# A nanobody against RuvC

RuvC is a bacterial endonuclease that resolves Holliday junctions, the four-way DNA intermediates of recombination.

Target sequence: MLTLGIDPGLARIGYGVVSSDGDTVALLDYGCLETHPGTPYPDRLKYIYDSVRRLVRRYKPDAVALESLFFFRNARTVMKVSEARGVIVLAIGTCHVPAFEYTPQQVKQAVSSYGMESKKNVEIAVRQILGVEEHITPDDTADAIAIALCHTFTGAYREAVLAEETDDCSD

Starting nanobody sequence: QVQLQESGGGLVQAGGSLRLSCAASGNTSGIYFMGWYRQAPGKEREFVAGIILRAINYADSVKGRFTISRDNAKNTVYLQMNSLKPEDTAVYYCAARKMGNPEEYWGQGTQVTVSS

The predicted pose of the binder on its target:
């Protein structure tokens, strides 16, 4: 099973690709998409759309895992990140791949320990789980790998966010 | 199914040490988490220490005093408890989770009592 994890954002969008055979887990690739605040907003969104589609086509994952957006009181920032997230979901939907959502809490519990509120850095947890000695930067990339691991460990129990779209688009 | 068997609990004086063991048996393929929880009388069950694949985690209250480790066979996890305090008195439970299985697996628990 191949899982593409995406940490949604506007300026930075982390991604990670994790494979599993049910007993072992391996990190295949990771990176970060970036958009510049000086670029017109619609062009930033188009770049995100095109880039996510390229990622899905390149890796051909069995699933895409996303972090859920929690509502915060900073409405201006939340609105733009929410719009960027919507573009990411749309791009995945055009690629005939099921997508799954996880809360930040679910992701952290999956990589730190079940039922624990941990102050452990997500980047450190991810490296320890996967046996990666190199520092993973930026934090958005480490978060995306954690999202992919969360799906890898627990995704069999979840209903896909885009399952209906996948059914509509299947050949 | 996975069966978990805990051992090593008992009565110890404050400042003392105990070593808990948890052996997993049955269909153990795909276990990605093994760990320890504890429940004191009248309190909620709380996380103590755990291993996710090769990553180790501790609750803040036990860091530096407790050490979790795994047998090379990957079916047994240990909890070395040093510098024990009366606050560590609880029933200690072993837990495991498997990839692709919705069940959490729990042991029966082992009592740890720390006298002052």
């Amino acid at each position: 099973m191949l899982t593409l994890g995406i940490d949604p954002g506007l300026a930075r969008i982390g991604y990670g690709v994790v494979s599993s055979d049910g007993d072992t887990v391996a990190l295949l690739d990771y990176g970060c998409l970036e958009t510049h605040p000086g670029t017109p907003y619609p062009d930033r969104l188009k770049y995100i759309y095109d880039s996510v589609r390229r990622l899905v086509r390149r890796y051909k994952p069995d699933a895409v895992a996303l972090e859920s957006l929690f509502f915060f009181r900073n409405a201006r920032t939340v609105m733009k990140v929410s719009e960027a997230r919507g573009v990411i979901v749309l791009a995945i939907g055009t690629c005939h791949v099921p997508a799954f959502e996880y809360t930040p809490q679910q992701v952290k519990q999956a990589v730190s320990s079940y039922g624990m509120e941990s102050k452990k850095n997500v980047e450190i947890a991810v490296r320890q789980i996967l046996g990666v000695e190199e520092h993973i930067t930026p934090d958005d990339t480490a978060d995306a790998i954690a999202i992919a691991l969360c799906h890898t460990f627990t995704g069999a129990y979840r209903e896909a966010v885009l399952a209906e779209e996948t059914d509509d688009c299947s050949d | 199914q996975v069966q978990l068997q805990e051992s090593g609990g008992g009565l110890v004086q404050a400042g003392g040490s105990l070593r808990l063991s948890c052996a997993a048996s049955g269909n153990t393929s795909g276990i990605y988490f093994m760990g320890w929880y504890r429940q004191a009388p009248g309190k909620e069950r709380e996380f103590v220490a755990g291993i996710i694949l090769r990553a180790i985690n501790y609750a803040d209250s036990v860091k530096g005093r407790f050490t979790i480790s795994r047998d090379n066979a990957k079916n047994t996890v240990y909890l070395q408890m040093n510098s024990l305090k009366p606050e560590d008195t609880a029933v200690y439970y072993c837990a495991a989770r498997k990839m692709g299985n919705p069940e959490e697996y729990w042991g029966q628990g082992t009592q740890v009592t720390v006298s002052s």

The site comprises a strand and loop at target residues 20–25, a stretch from Gln109 to Lys120, a helix end at Gln128–Gly131, and the segment Thr152–Tyr157. The nanobody meets it with its three complementarity-determining regions (CDRs) and part of its framework. Both chains are numbered sequentially, without an antibody numbering scheme.

Every complex described here is a computed model, and every binding outcome is a prediction drawn from such models, not a measurement. Each design makes one mutation in the nanobody and is compared with the parent sequence, the best design up to that point.

## CDR3 and the edge of CDR1

Binding is examined for p.Glu104Phe, in CDR3, and the prediction is parity with the parent sequence. Glutamate and phenylalanine both rest against target Tyr114, and the variant adds a hydrogen bond from binder Arg97 to that tyrosine. An aromatic ring is a plausible partner for tyrosine, but here it brings no evident advantage, and Glu104 stays.

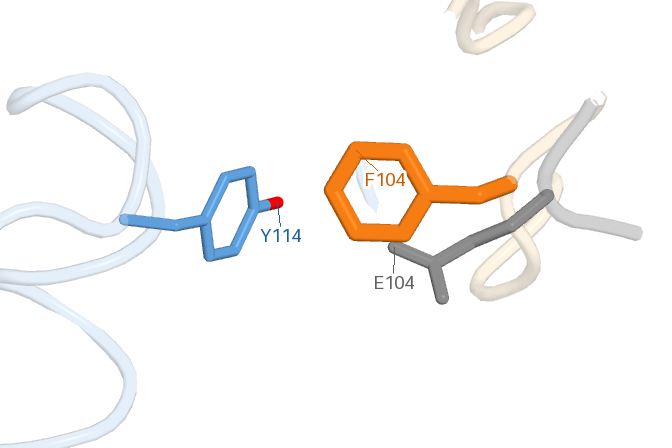
The p.Glu104Phe mutation beside target Tyr114, with the old side chain gray, the new one orange and target residues blue. Only one of the repeated predictions is pictured each time, with dashes for its possible hydrogen bonds; the description keeps to bonds found in a majority of the models.

With p.Ser29Asp, in CDR1, predicted binding suffers severely. Ser29 only grazes target Asp23, and the variant cannot be placed on the target with confidence. Repulsion between neighboring carboxylates is a reasonable inference, although there is no reliable structure to confirm it. Serine is retained.

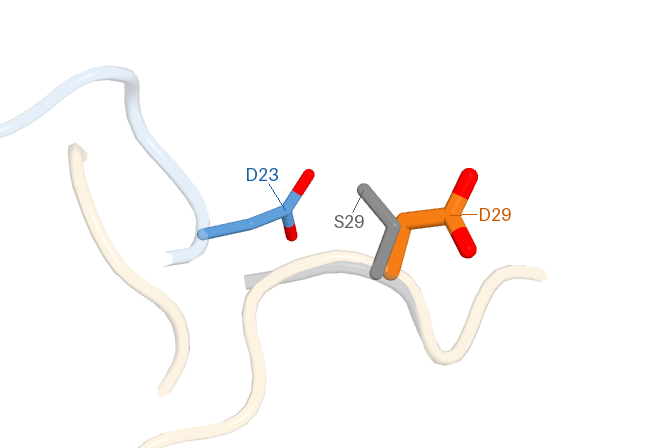
The p.Ser29Asp variant laid onto the earlier design's pose, near target Asp23.

The CDR3 mutation p.Pro102Gly appears beneficial to predicted binding. Proline lies against target Tyr157, whereas glycine merely brushes target Phe153 and Thr154. The gain in contact is nearby, where binder Gly100 forms a backbone-to-backbone hydrogen bond with target Gly155. Replacing a rigid ring with the most flexible residue probably lets the loop settle along the target's main chain. This design becomes the parent sequence.

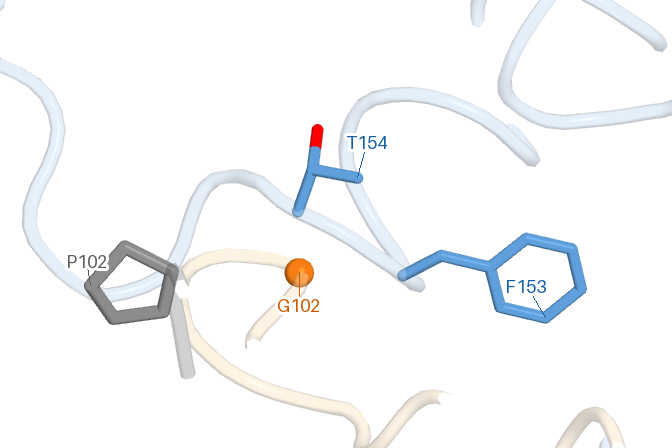
The p.Pro102Gly mutation with target Phe153 and Thr154, the old binder laid onto the new pose.

For p.Gly100Ser, in the same loop, the computed result is a loss relative to the parent sequence. Like glycine, serine makes backbone hydrogen bonds with target Phe153, Gly155 and Ala156, and binder Gly102 adds one with Phe153. These contacts do not explain the loss; the loop may need a conformation that glycine adopts more easily. Gly100 is kept.

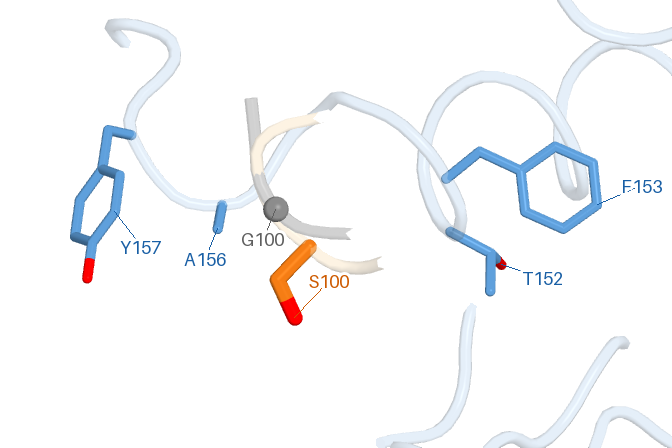
The p.Gly100Ser mutation among target Thr152, Phe153, Ala156 and Tyr157.

## CDR2 and CDR3 across the site

With p.Leu53Ile, in CDR2, modeled binding improves. Both isomers sit against a hydrophobic patch formed by target Val25, Ile129 and Phe153, and binder Met99 now also touches target Asp23. Since the partners of position 53 are unchanged, the benefit may come from shape: isoleucine branches closer to the backbone and could fit the patch more snugly. Ile53 is carried forward.

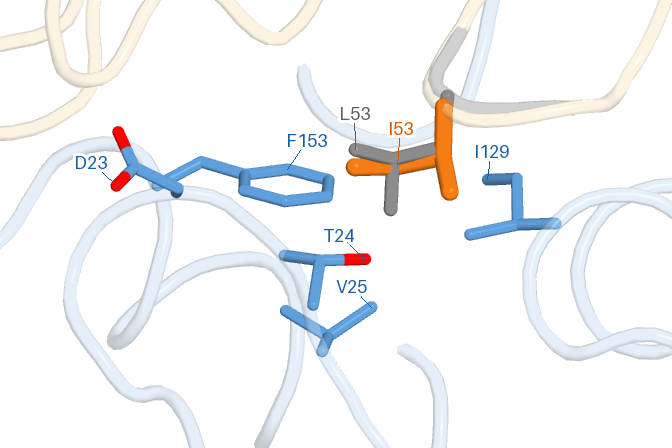
The p.Leu53Ile mutation with target Asp23, Thr24, Val25, Ile129 and Phe153.

Further along CDR2, p.Asn57Glu appears favorable to binding in the model. Asparagine offers a neutral hydrogen bond to target Lys120. Glutamate lies along that lysine, forms a salt bridge with it, and hydrogen-bonds to both the side chain and backbone of target Ser113. Its greater reach and negative charge seem well matched to this cluster of hydrogen-bond donors. Glu57 joins the parent sequence.

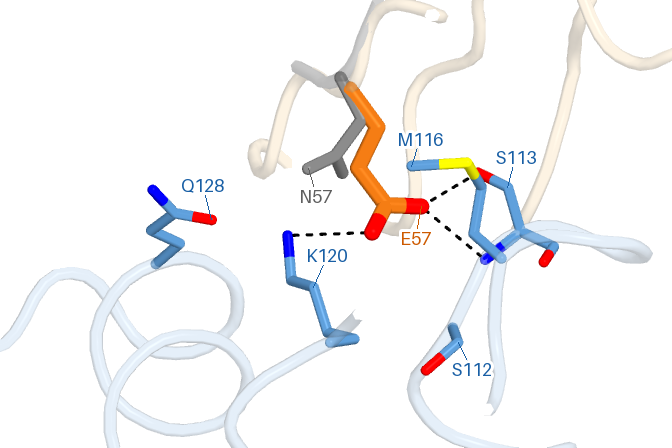
The p.Asn57Glu mutation with target Ser112, Ser113, Met116, Lys120 and Gln128.

When p.Met99Leu is examined in CDR3, the prediction is weaker binding than that of the parent sequence. Leucine keeps methionine's contacts with target Gly22, Asp23 and Phe153, but trades Thr24 for Val25 and Thr152. Binder Ser29 gains a hydrogen bond to target Asp23, and binder Gly102 a backbone bond with target Phe153, while binder Arg97 loses its bond to the backbone of target Gln109. This mixed exchange gives no clear cause, though the unbranched methionine may fit with less disturbance. Met99 remains.

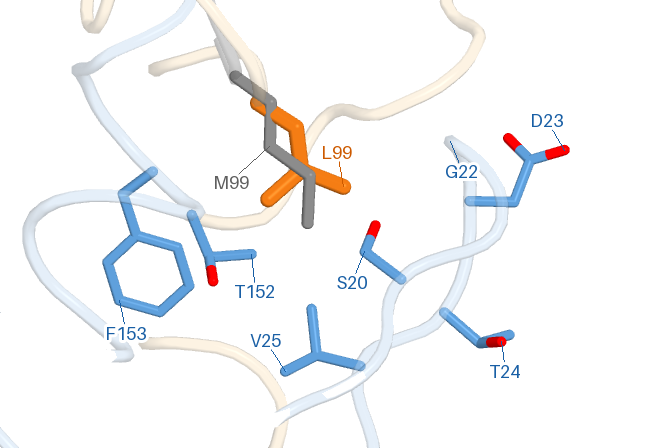
The p.Met99Leu mutation with target Ser20, Gly22 to Val25, Thr152 and Phe153.

As for p.Glu104Trp, predicted binding is essentially unaffected. Tryptophan leans on target Tyr114, which glutamate hardly reaches in the current parent sequence, but binder Arg97 loses its hydrogen bond to the backbone of target Ser112. Together with the phenylalanine result, this suggests a tolerant position where aromatic contact adds little. The mutation is not adopted.

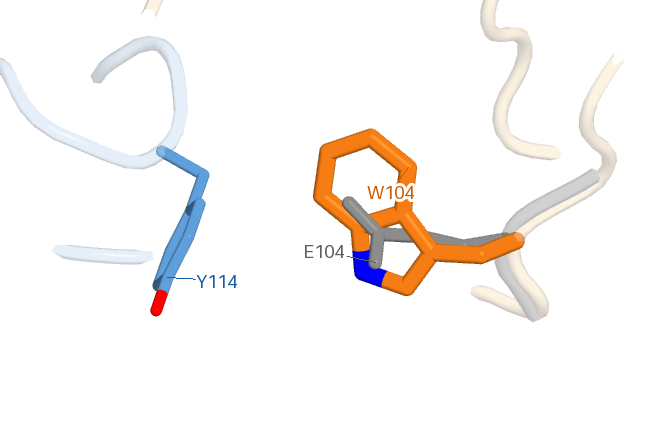
The p.Glu104Trp mutation beside target Tyr114.

In CDR2, p.Arg54Pro appears highly detrimental to predicted binding. Arginine stretches over target Ile129, Leu130 and Gly131 and hydrogen-bonds to the Leu130 backbone; proline touches only Ile129. Binder Ile53 also loses its hold on target Val25, Ile129 and Phe153, and a new hydrogen bond from binder Ser29 to target Asp23 does not compensate. Proline probably distorts the loop as well as removing arginine's reach. Arg54 stays.

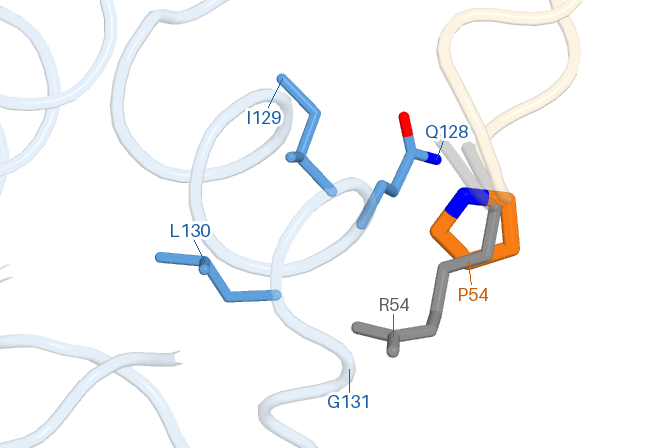
The p.Arg54Pro mutation with target Gln128, Ile129, Leu130 and Gly131.

Binding is next examined for p.Glu57Leu, and the computed result is a loss against the parent sequence. Leucine can form neither the salt bridge nor glutamate's hydrogen bonds, and it only skims target Ser113 and Lys120. Binder Phe33 also loses contact with Ser113, while binder Tyr37 and Arg97 lose hydrogen bonds to the target backbone at Tyr114 and Gln109, respectively. Glu57 thus seems to steady a wider region, and it is retained.

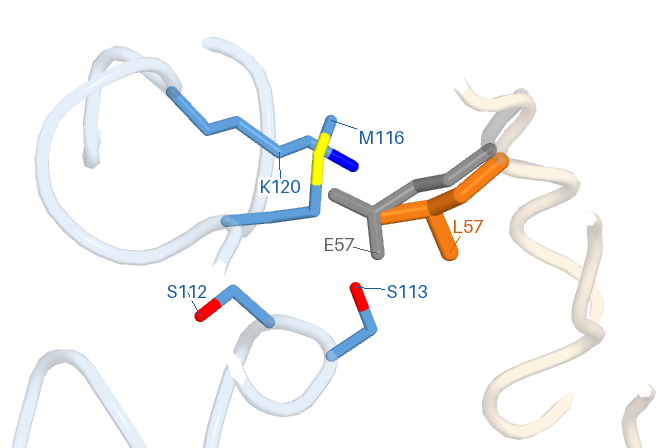
The p.Glu57Leu mutation with target Ser112, Ser113, Met116 and Lys120.

## CDR1 and CDR3 around target Phe153

With p.Tyr32Ser, in CDR1, predicted binding falls sharply. The tyrosine ring rests on target Phe153, and with serine in its place the model finds no dependable binding arrangement. A small polar side chain presumably cannot replace that broad aromatic contact. The parent sequence is unchanged.

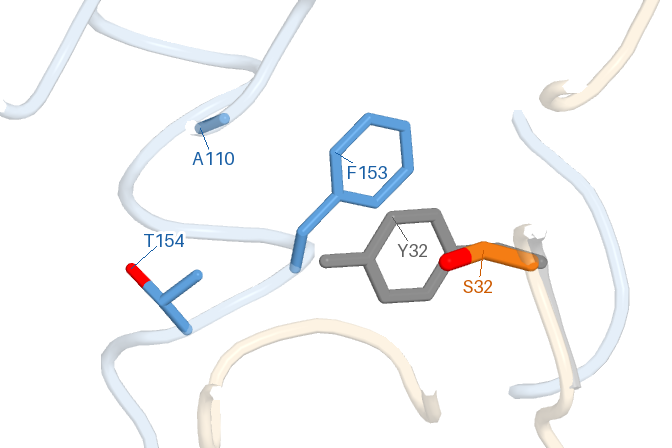
The p.Tyr32Ser variant laid onto the earlier design's pose, with target Ala110, Phe153 and Thr154.

At the same position, p.Tyr32Met appears very harmful to modeled binding. Again the complex is too uncertain for new contacts to be assigned. Methionine is sizable and hydrophobic, so nonpolar bulk alone seems insufficient; the flat, rigid ring may be what suits target Phe153, or it may help shape the binder's own loops. Tyr32 is kept.

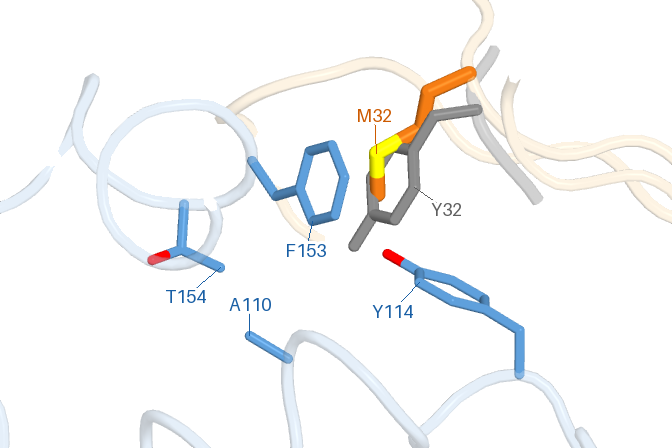
The p.Tyr32Met mutation with target Ala110, Tyr114, Phe153 and Thr154.

For p.Gly102Asp, in CDR3, the prediction is a loss relative to the parent sequence. Where glycine lightly touches target Phe153 and Thr154, aspartate lies against target Tyr157, as the original proline does. Binder Gly100 meanwhile loses its backbone hydrogen bonds with target Gly155 and Ala156. Both proline and aspartate therefore seem to gain side-chain contact at the expense of main-chain pairing. Glycine stays.

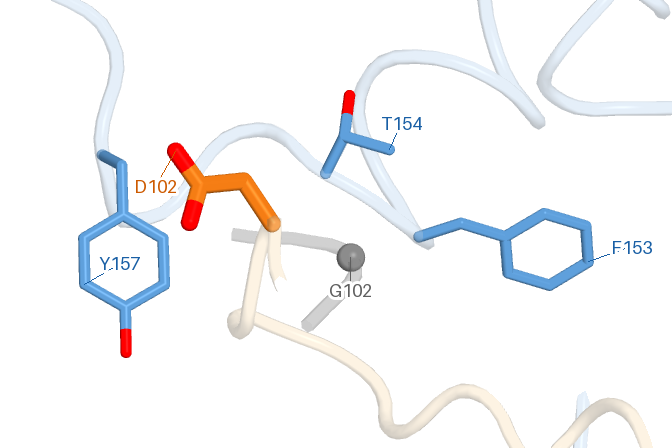
The p.Gly102Asp mutation with target Phe153, Thr154 and Tyr157.

## Where CDR2 and CDR3 meet the target's helices and loops

With p.Ile53Phe, in CDR2, computed binding suffers. Phenylalanine keeps the contacts with target Val25, Ile129 and Phe153 and extends to Thr24. However, binder Arg54 loses its contact with Ile129 and its hydrogen bond to target Leu130, and binder Met99 leaves target Asp23. The larger ring probably crowds its neighbors out of position. Ile53 is retained.

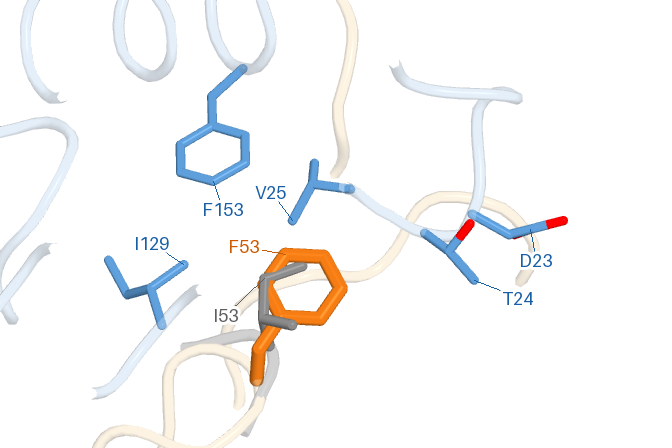
The p.Ile53Phe mutation with target Asp23, Thr24, Val25, Ile129 and Phe153.

The adjacent mutation p.Arg54Tyr appears detrimental to predicted binding. Tyrosine makes only glancing contact with target Thr24, Gln128 and Ile129, giving up arginine's fit along Ile129–Gly131 and its hydrogen bond to the Leu130 backbone. Helix ends like this one expose carbonyl groups, which a long, flexible, positively charged donor probably serves better than either tyrosine or proline. Arg54 remains.

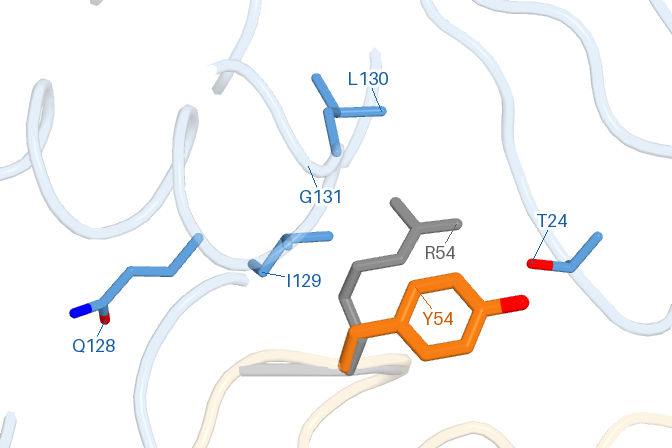
The p.Arg54Tyr mutation with target Thr24 and Gln128 to Gly131.

Binding is examined for p.Gly100Lys, in CDR3, and the modeled result falls below the parent sequence. Backbone hydrogen bonds with target Gly155 and Ala156 persist, while the bond with target Phe153 passes from binder position 100 to Gly102. As with serine, the contacts explain little, but losses with such different side chains suggest that this position is best without one. Gly100 is kept.

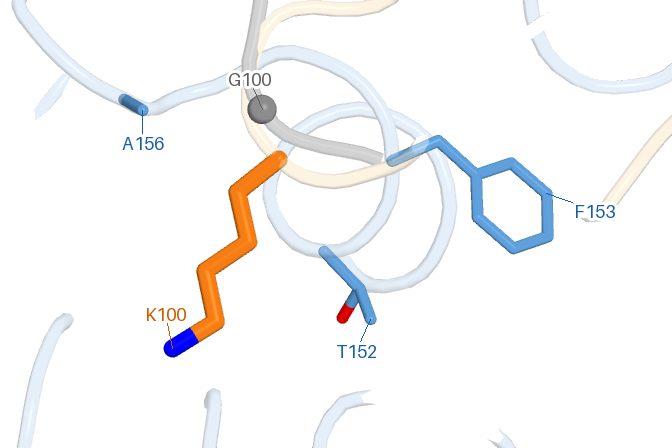
The p.Gly100Lys mutation with target Thr152, Phe153 and Ala156.

With p.Glu57Arg, in CDR2, predicted binding deteriorates greatly. The salt bridge to target Lys120 gives way to a close approach of like charges, and the hydrogen bonds to target Ser113 disappear, as does binder Phe33's contact with that serine. Arginine hydrogen-bonds to target Gln128 instead. The loss exceeds that with leucine, consistent with repulsion adding to the cost of lost attraction. Glu57 stays.

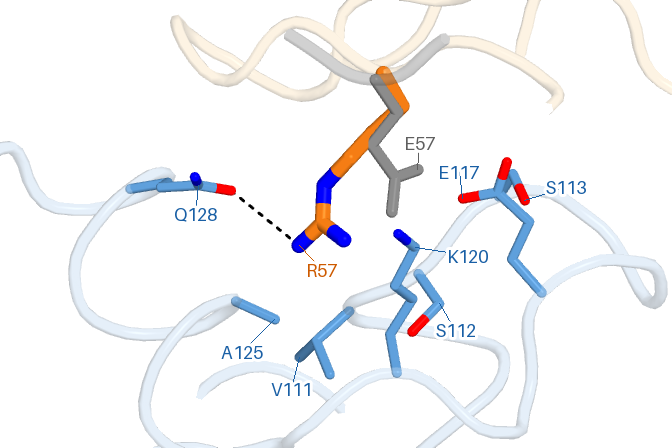
The p.Glu57Arg mutation with target Val111 to Ser113, Glu117, Lys120, Ala125 and Gln128.

## The interface as a whole

The best design combines p.Leu53Ile, p.Asn57Glu and p.Pro102Gly. It is predicted to bind far better than the starting nanobody, and its interface is modeled with confidence.

Final nanobody sequence: QVQLQESGGGLVQAGGSLRLSCAASGNTSGIYFMGWYRQAPGKEREFVAGIIIRAIEYADSVKGRFTISRDNAKNTVYLQMNSLKPEDTAVYYCAARKMGNGEEYWGQGTQVTVSS

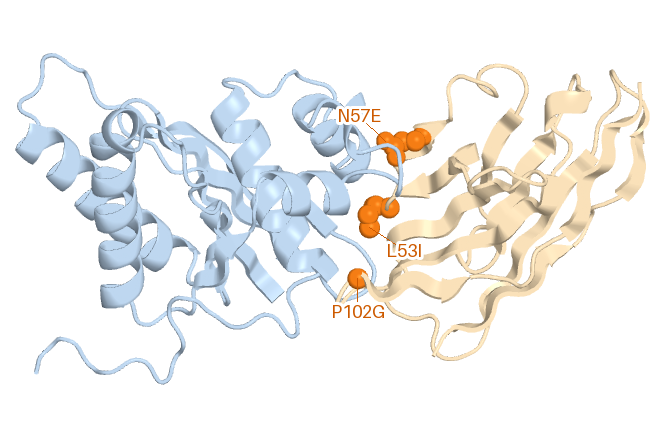
The whole final complex, with the target pale blue, the binder pale orange and side chains that differ from the start as orange spheres.

On the nonpolar part of the site, the predictions favor a close fit over bulk: the ring of binder Tyr32 against target Phe153, isoleucine at binder position 53 on the target's Val25–Ile129–Phe153 patch, and flexible methionine at binder position 99. On the polar part, they favor binder Glu57 facing target Lys120 and Ser113, and binder Arg54 reaching the backbone of target Leu130. Along target Phe153–Ala156, they favor main-chain pairing, with glycine at binder positions 100 and 102. Binder framework residues Tyr37 and Phe47 also contact the target's Ser113–Met116 loop but are not varied here, while binder position 104 accepts aromatic residues without evident gain.

The predictions weigh most heavily against placing like charges together (aspartate at binder position 29 near target Asp23, or arginine at binder position 57 near target Lys120), against proline at binder position 54, and against removing the aromatic ring at binder position 32.